# A nanobody interface on a DUF2218 domain-containing protein

The target is a DUF2218 domain-containing protein from Maritalea, possibly one domain of it: MKRSTAIFKTEKGERYLGQLVKHFAHKIDAAYEGDKGYIKFEFGTVNLNADHQGLNMLIDALDQEALDRTKKVTENHLVRFAFREELESLDWEDFSFNA

The starting design is a nanobody of 117 residues: EVQLVESGGGLVQPGGSLRLSCAASGGRIGSRVIGWFRQAPGKEREFVAAIFVIFGEPAYADSVKGRFTISADNSKNTAYLQMNSLKPEDTAVYYCAKYRGGNRYDWGQGTLVTVSS

Co-folded model of the target and the binder:
């Protein structure tokens, strides 16, 4: 199991959370309520949490290829949605707990 | 600089329970990831559990799933590891660790857990 986290610092975290989930919800298992949500891609899951700092994201994936794919899909969509804030990329931090 | 102090280790019979604590001072326990690792004599340090604090999402090594529970209490600046159904194979020094970024951690001094009849 591979995990990665990122935050998009913004005052509009909850808005982007809703926009991101709504974009995928008619195709795949994705839902949100208030400041929390998820998107379950075939290759990985994104957990979403909006707070006063912005939109926090946590990815769960089975292997590195799936992790990178989930990062790319999530990031690319968020970059398009947040074009007015000039978001170009996210700083993903990977966690492998196999010491 | 954050200092981590583990406590709650000791001698326990197989099947028993212990709760480990990790108290932070000189800073916050963390807003991202805090975890527990362990090292048995003559072995490499291994991952036990971590919690992604904002999400409240735990991660566990396969060997402890269903028996161990990680949690954090920000009001007490403390993380916990509840260890149930302990086995002799769980015998180790347990270390609390706070993630610092770039796969680096701040480590505590460790607390010894011995599971023996």
């Amino acid at each position: 199991m591979k995990r990665s986290t990122a935050i998009f610092k913004t005052e509009k975290g909850e808005r982007y959370l809703g926009q991101l989930v709504k974009h995928f919800a008619h195709k795949i298992d994705a839902a949100y309520e208030g400041d929390k949500g998820y998107i379950k891609f075939e290759f990985g899951t994104v957990n979403l949490n909006a707070d006063h700092q912005g939109l926090n994201m946590l990815i769960d994936a089975l292997d590195q290829e799936a992790l990178d794919r989930t990062k790319k899909v999530t990031e690319n969509h968020l970059v398009r949605f947040a074009f007015r804030e000039e978001l170009e990329s996210l700083d993903w931090e990977d966690f492998s707990f196999n010491a | 600089e954050v200092q981590l102090v583990e406590s709650g280790g000791g001698l326990v019979q197989p099947g028993g329970s212990l709760r480990l604590s990790c108290a932070a001072s000189g800073g916050r326990i963390g807003s991202r990831v805090i975890g527990w690792f362990r090292q048995a004599p003559g072995k490499e340090r291994e991952f036990v559990a971590a919690i992604f604090v904002i999400f409240g999402e735990p991660a566990y090594a396969d060997s402890v799933k269903g028996r161990f529970t990680i949690s954090a209490d920000n009001s007490k600046n403390t993380a916990y590891l509840q260890m149930n159904s302990l086995k002799p194979e769980d015998t180790a020094v347990y270390y609390c660790a706070k993630y610092r970024g770039g796969n680096r951690y701040d480590w505590g001094q460790g607390t010894l857990v011995t599971v023996s009849s």

The site spans the target's strands around Arg3, Thr5, Asn47 to Asn49, Asn56 to Leu58 and Glu93 to Phe95, together with the tail that includes Phe97. The starting nanobody meets it largely through CDR2, with further contacts from CDR1, CDR3 and the framework. Residues are numbered sequentially along each chain, not by an antibody scheme. All structures and outcomes here are computed, with a prediction of the interface deciding each comparison and no experiment involved.

## CDR2 and its neighbours

The first variant has tyrosine in place of Arg32 in CDR1, and tyrosine in place of Phe55 and threonine in place of Ala59 in CDR2. It is a far poorer predicted binder than the starting design. Originally, Arg32 hydrogen-bonds to the target's Thr5 and pairs with its Glu93, Phe55 lies across the target's Asn47 to Asn49 and Asn56 to Leu58, and Ala59 touches the target's Phe97. The variant cannot be placed reliably on the target, so the mutations cannot be judged separately.

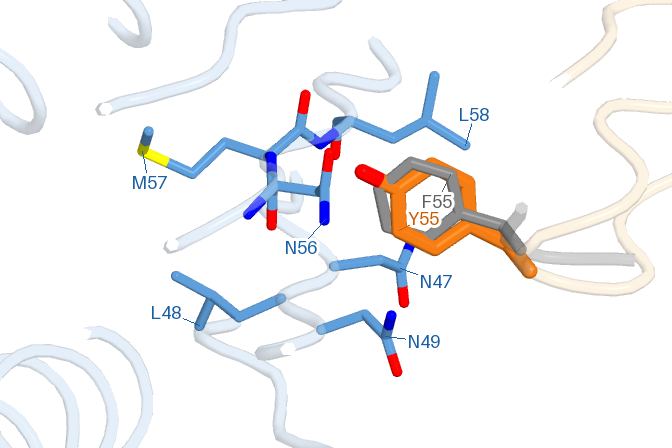
Tyrosine (orange) in place of Phe55 (gray), with the target's Asn47 to Asn49 and Asn56 to Leu58 (blue). Dashes in these pictures mark polar contacts in a single prediction; the text counts only contacts that most of the models share.

Isoleucine in place of Val33 in CDR1, with tyrosine in place of Phe55, also gives a much poorer predicted binder. Val33 rests against the target's Phe95, and isoleucine adds a carbon to that hydrophobic contact. Either enlarged side chain might cause crowding, but the modelled complex is too uncertain to show it.

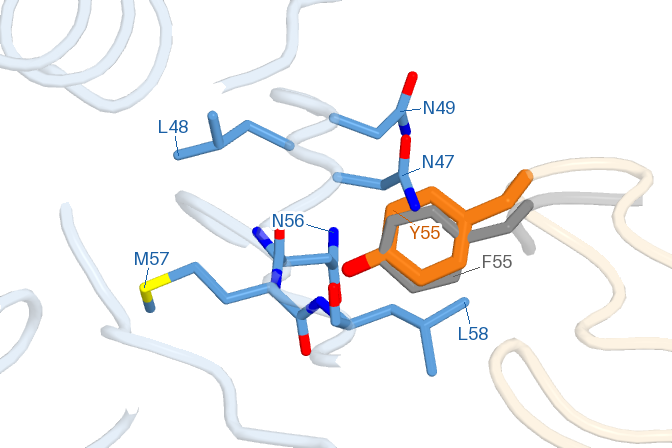
Tyrosine in place of Phe55, beside the target's Leu48, Met57 and Leu58.

Another variant alters CDR2 with methionine in place of Ala50, histidine in place of Ile54 and valine in place of Pro58. Its predicted binding is far poorer. In the starting design, Ala50 meets the target's Phe97, Ile54 lies against its Asn49 and Asn56, and the backbone of Pro58 hydrogen-bonds to its Arg3. Bulk, polarity and backbone rigidity all change together, and no dependable arrangement emerges to distinguish their effects.

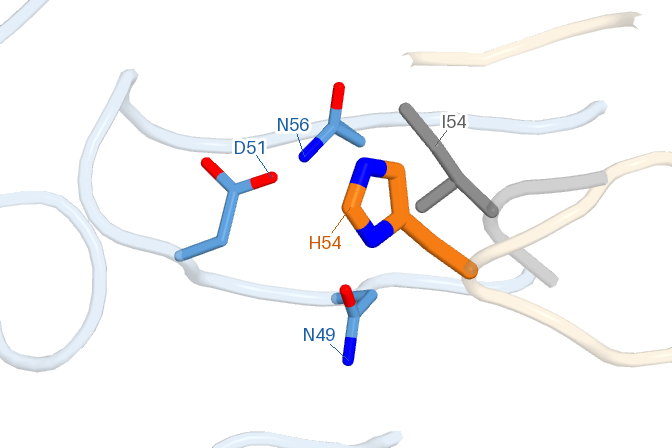
Histidine in place of Ile54, with the target's Asn49, Asp51 and Asn56.

On its own, tyrosine in place of Phe55 makes a far poorer predicted binder, again with no settled position on the target. The only chemical difference is a hydroxyl group. Since the original ring lies among the target's Leu48, Met57, Leu58 and neighbouring asparagines, there is plausibly no room or hydrogen-bond partner for that addition. This mutation could by itself account for both earlier results involving it.

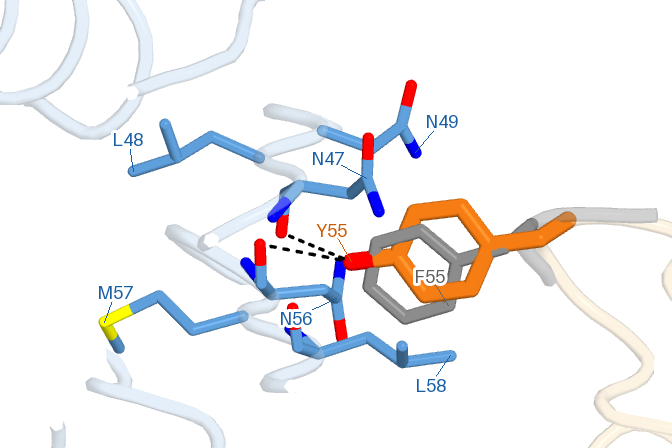
Tyrosine in place of Phe55, among the target's Asn47 to Asn49 and Asn56 to Leu58.

Leucine in place of Phe52 in CDR2, tyrosine in place of Phe55 and phenylalanine in place of Tyr99 in CDR3 together yield a much poorer predicted binder. Phe52 normally bridges the target's Arg3, Thr5, Leu58, Phe95 and Phe97, while Tyr99 lies against its Glu93 and Phe95. The new contacts cannot be established, and the presence of Tyr55 obscures any effect of the other mutations.

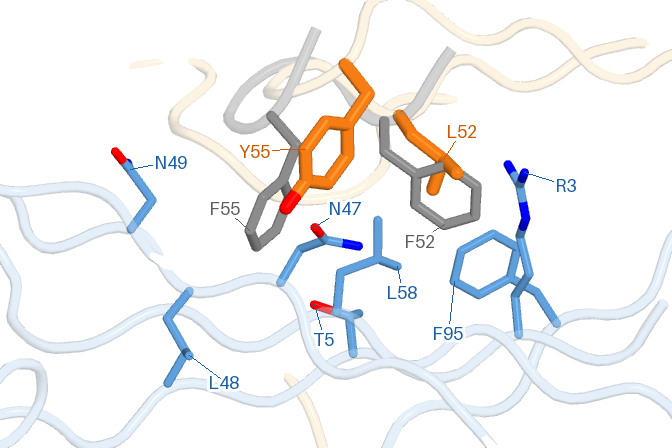
Leucine in place of Phe52 and tyrosine in place of Phe55, near the target's Arg3, Leu48, Leu58 and Phe95.

With isoleucine in place of Val33, leucine in place of Phe52 and phenylalanine in place of Tyr99, the nanobody is again a far poorer predicted binder. Phe55 is intact, yet no reliable complex forms in the model. All three original residues touch the target's Phe95, so the packing around that ring may be sensitive even to conservative changes.

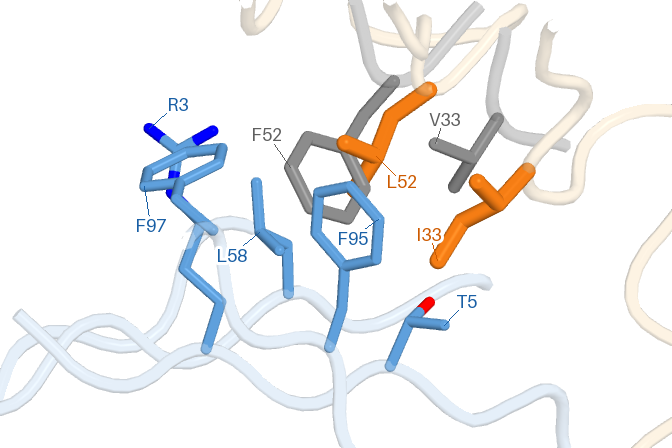
Leucine in place of Phe52 and isoleucine in place of Val33, with the target's Leu58, Phe95 and Phe97.

The next variant carries lysine in place of Arg32, tyrosine in place of Phe52 and serine in place of Gly101 in CDR3. It too is a much poorer predicted binder. Lysine keeps the charge that pairs with the target's Glu93 but offers fewer hydrogen bonds. Tyrosine brings a hydroxyl towards the target's Leu58 and Phe95, and serine restricts a flexible position that only grazes Glu93. With the placement uncertain, none can be singled out.

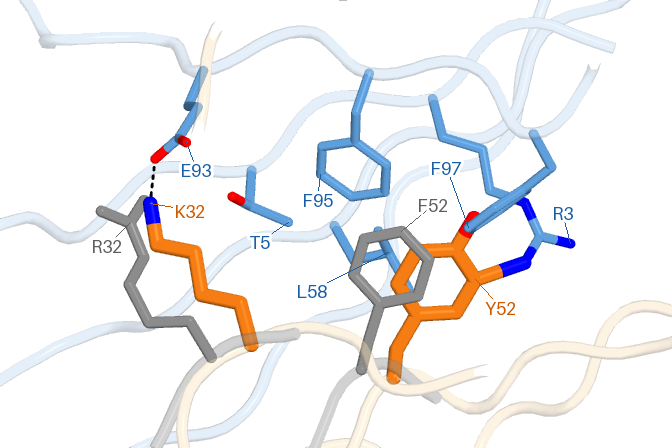
Tyrosine in place of Phe52 and lysine in place of Arg32, with the target's Thr5, Glu93, Phe95 and Phe97.

Arginine in place of Ile54 produces a far poorer predicted binder. A compact hydrophobic side chain against the target's Asn49 and Asn56 becomes long and charged. The loss of that packing is a possible cause, although the model finds no trustworthy arrangement in which to check it.

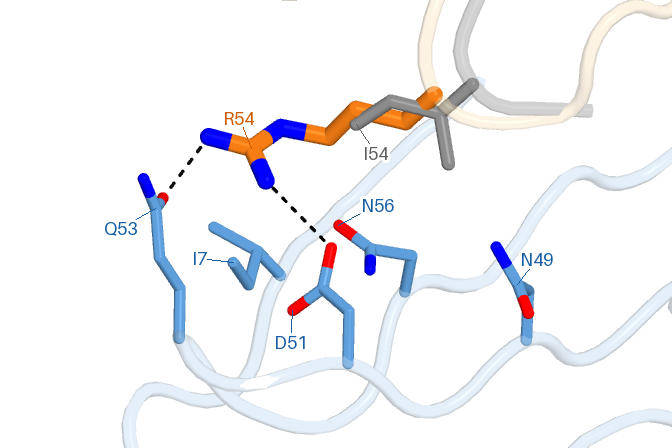
Arginine in place of Ile54, near the target's Asn49, Asp51, Gln53 and Asn56.

Alanine in place of Phe52 gives a poorer predicted binder, by a smaller margin than the preceding variants, and its position is likewise unresolved. A methyl group presumably cannot span the space from the target's Arg3 and Thr5 to its Phe95 and Phe97. The starting sequence remains the best design so far.

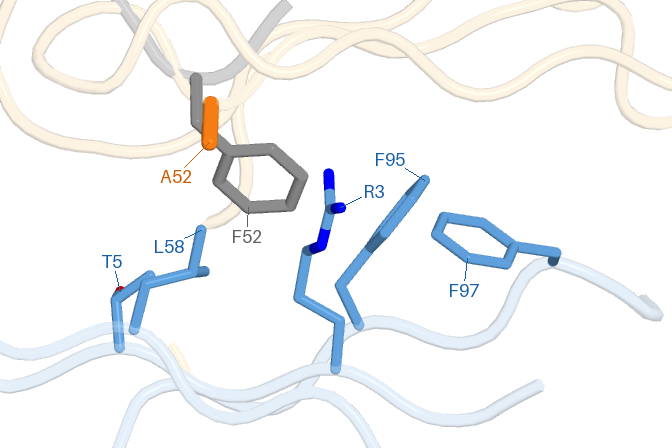
Alanine in place of Phe52, with the target's Arg3, Thr5, Leu58, Phe95 and Phe97.

## CDR3 beside the target's Glu93

Proline in place of Gly101 makes a better predicted binder. Both residues only brush the target's Glu93, so the local contact does not explain the gain. Elsewhere, the binder's framework residues Phe37 and Arg45 reach the target's Ala99, and its Asn103 hydrogen-bonds to the backbone of the target's Ser96, while Ala59 leaves the target's Phe97. Proline may hold CDR3 in a shape that suits the target's tail. This variant becomes the best design so far.

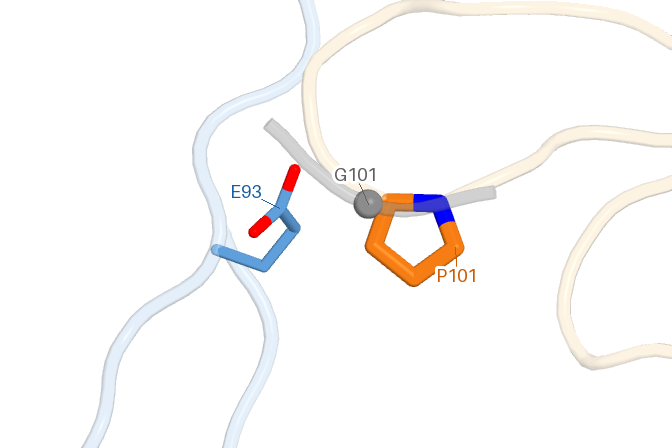
Proline in place of Gly101, next to the target's Glu93.

## Positions 54 and 55 at the tip of CDR2

With Pro101 present, tyrosine in place of Phe55 still gives a far poorer predicted binder. The ring's broad contact around the target's Leu48 and Leu58 gives way to an indeterminate complex. The change in CDR3 evidently does not compensate for the added hydroxyl.

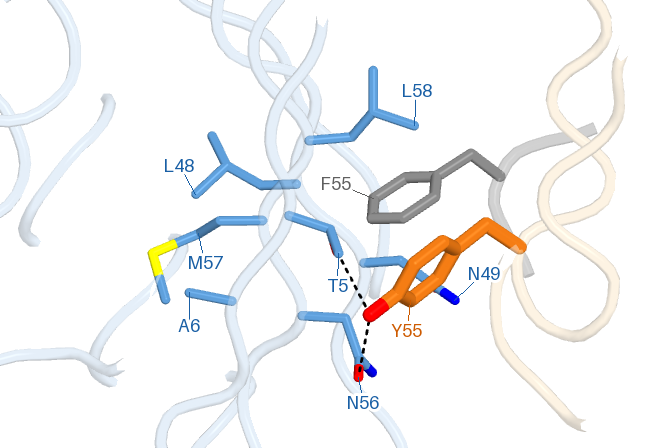
Tyrosine in place of Phe55, with the target's Thr5, Leu48, Asn49, Met57 and Leu58.

In the same background, arginine in place of Ile54 is a poorer predicted binder than the best design so far. This time its contacts can be read: arginine forms a salt bridge with the target's Asp51 and a hydrogen bond to its Gln53, but gives up the packing on Asn49 and Asn56. The binder's Pro58 gains a backbone hydrogen bond to the target's Arg3, and its Asn103 loses the one to Ser96. The new polar contacts seem not to repay what is lost.

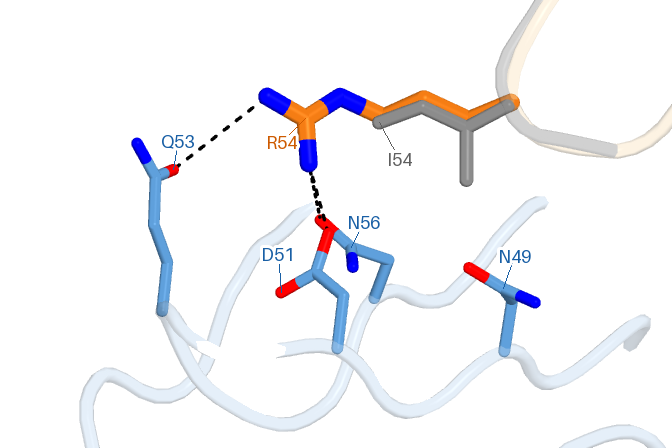
Arginine in place of Ile54, with the target's Asn49, Asp51, Gln53 and Asn56.

Serine in place of Ile54 leaves a much poorer predicted binder. The short side chain hardly reaches the target's Asn49 and Asn56, and a backbone hydrogen bond from the binder's Pro58 to the target's Arg3 does not make up for it. Together with arginine, this suggests that the position needs nonpolar bulk, even though its partners are polar.

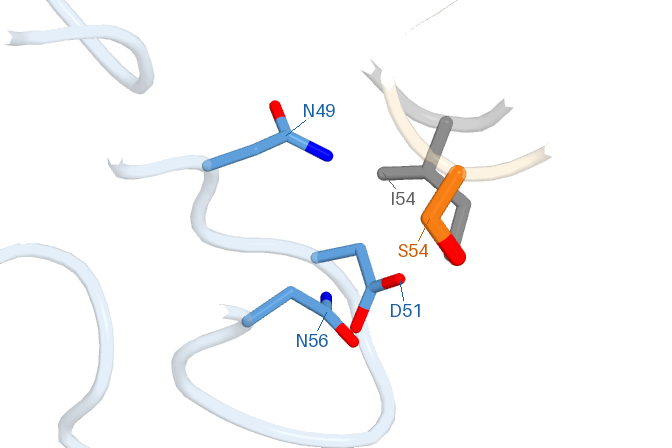
Serine in place of Ile54, beside the target's Asn49, Asp51 and Asn56.

Leucine in place of Ile54, combined with leucine in place of Tyr105 in CDR3, gives a better predicted binder. Leu54 preserves the packing on the target's Asn49 and Asn56, whereas Leu105 drops the tyrosine's faint contact with its Phe97 and Asn98. The binder's Ala59 and Tyr99 now meet Phe97, and Pro58 bonds to Arg3, although Arg45 leaves the target's Ala99 and Tyr99 leaves its Glu93. Neither mutation can be credited alone, and both are carried forward.

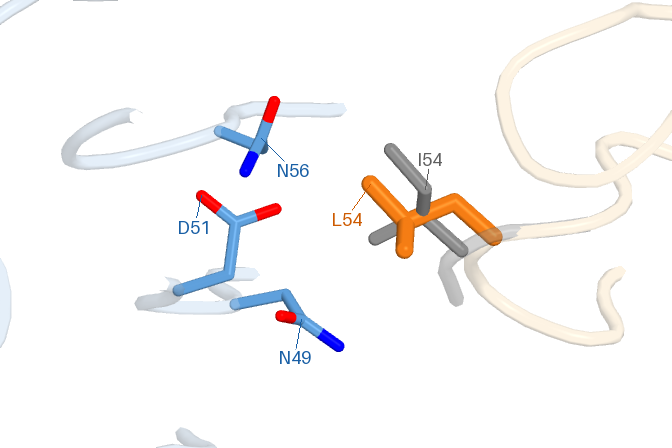
Leucine in place of Ile54, with the target's Asn49, Asp51 and Asn56.

## CDR1 and the surface around the target's Asp51 and Asn56

Arginine in place of Ser31 in CDR1 makes a better predicted binder. Serine has no lasting contact with the target. Arginine reaches far enough to form a salt bridge with the target's Asp51, hydrogen-bond to its Gln53 and Asn56, and lie along Gln53. It engages the same acidic patch as arginine at position 54, but probably succeeds because no packing is sacrificed. Arg31 joins the best design so far.

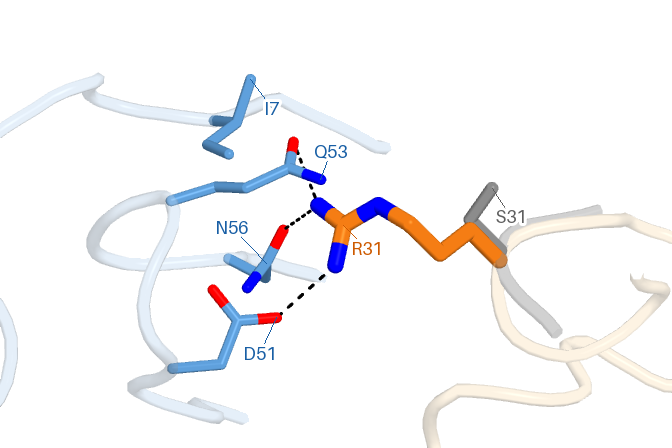
Arginine in place of Ser31, with the target's Ile7, Asp51, Gln53 and Asn56.

Leucine in place of Phe55 results in a far poorer predicted binder. It still meets the target's Asn47 to Asn49 and Leu58, but no longer reaches Asn56 or Met57. The binder's Leu54 also loses its packing on the target's Asn49, and its Asn103 a hydrogen bond to the backbone of Asp94. Given the results with tyrosine, this spot appears to fit an unsubstituted aromatic ring closely.

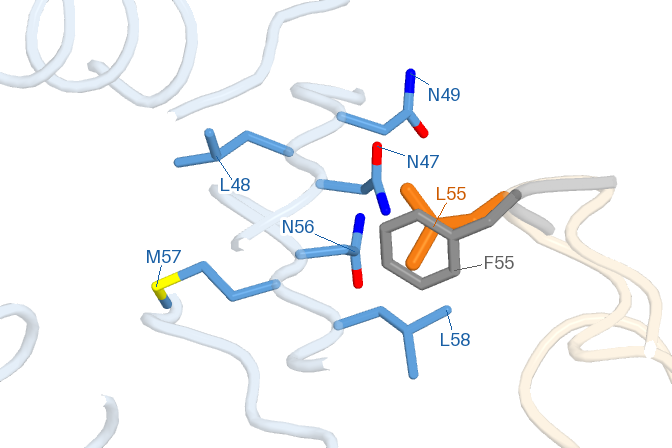
Leucine in place of Phe55, among the target's Asn47 to Asn49 and Asn56 to Leu58.

Serine in place of Gly30 and aspartate in place of Arg32 in CDR1, with tyrosine in place of Leu105, give a better predicted binder. Neither CDR1 position holds a steady contact before or after, as Arg32 has by now lost its original partners. The restored Tyr105 lightly touches the target's Phe97 and Asn98. The binder's Arg45 regains the target's Ala99, Tyr99 shifts from Phe97 back to Glu93, and Asn103 trades packing on Phe95 for a hydrogen bond to Ser96, while Ala59 leaves Phe97. These mixed changes give no clear cause, and all three mutations are retained.

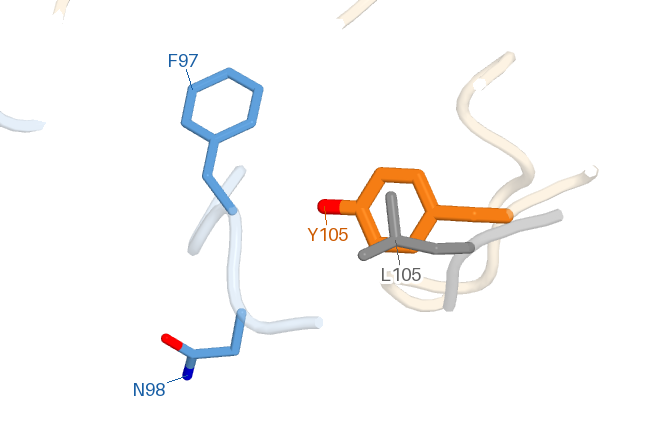
Tyrosine in place of Leu105, near the target's Phe97 and Asn98.

Tyrosine in place of Arg31 and threonine in place of Tyr105 make a poorer predicted binder. Tyr31 hydrogen-bonds to the target's Asp51 and lies against it and Gln53, but lacks the salt bridge and the bonds to Gln53 and Asn56. Thr105 has no steady partner. The binder's Arg45, Leu54 and Glu57 each lose a contact, while Pro58, Ala59 and Tyr99 gain one. The missing charge may matter, although its effect is not isolated.

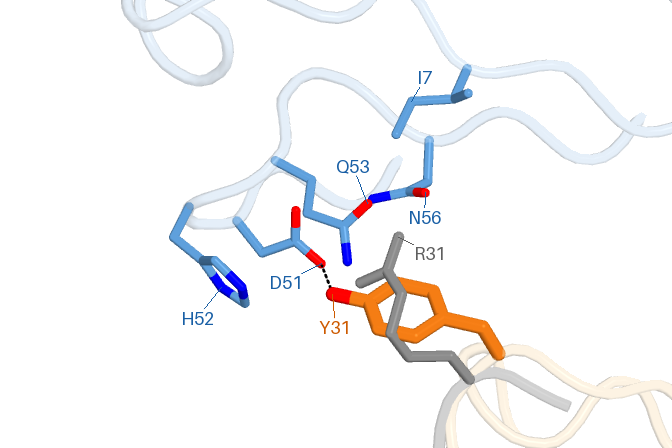
Tyrosine in place of Arg31, with the target's Asp51, His52, Gln53 and Asn56.

## The interface as a whole

The best design overall carries Ser30, Arg31, Asp32, Leu54 and Pro101. It is a far better predicted binder than the starting design, and its interface is modelled with confidence.

Its sequence is: EVQLVESGGGLVQPGGSLRLSCAASGGRISRDVIGWFRQAPGKEREFVAAIFVLFGEPAYADSVKGRFTISADNSKNTAYLQMNSLKPEDTAVYYCAKYRPGNRYDWGQGTLVTVSS

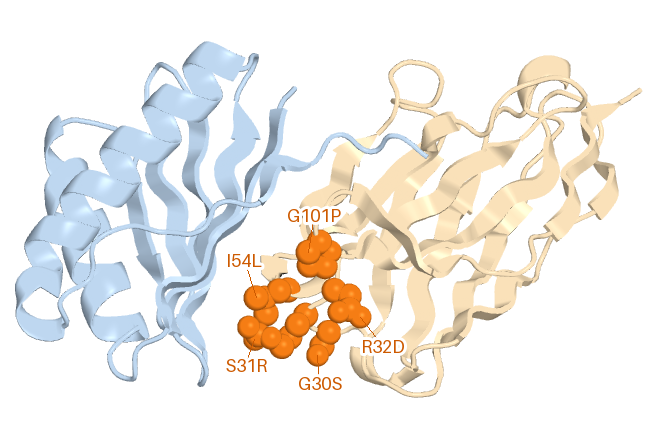
The final complex, with the target in pale blue, the binder in pale orange and side chains that differ from the start as orange spheres.

The predictions favor an interface centred on two phenylalanines of the binder: Phe55 against the target's Asn47 to Asn49 and Asn56 to Leu58, and Phe52 between its Arg3, Thr5, Leu58, Phe95 and Phe97. Beside them, they favor a branched hydrophobic residue at position 54, and arginine at position 31 to engage the target's Asp51, Gln53 and Asn56.

Along the target's Glu93 to Ala99, they favor proline at binder position 101, probably for loop shape. CDR3 supplies hydrogen bonds there through Tyr99, Gly102 and Asn103, while Val33, Ala50 and the framework's Phe37, Arg45, Phe47 and Trp107 provide packing, though none of these is tested alone. The substitutions to avoid are tyrosine or leucine at position 55, alanine at 52, and serine or arginine at 54. On this target, the predictions favor adding polar contacts from an unused position while keeping the hydrophobic packing intact.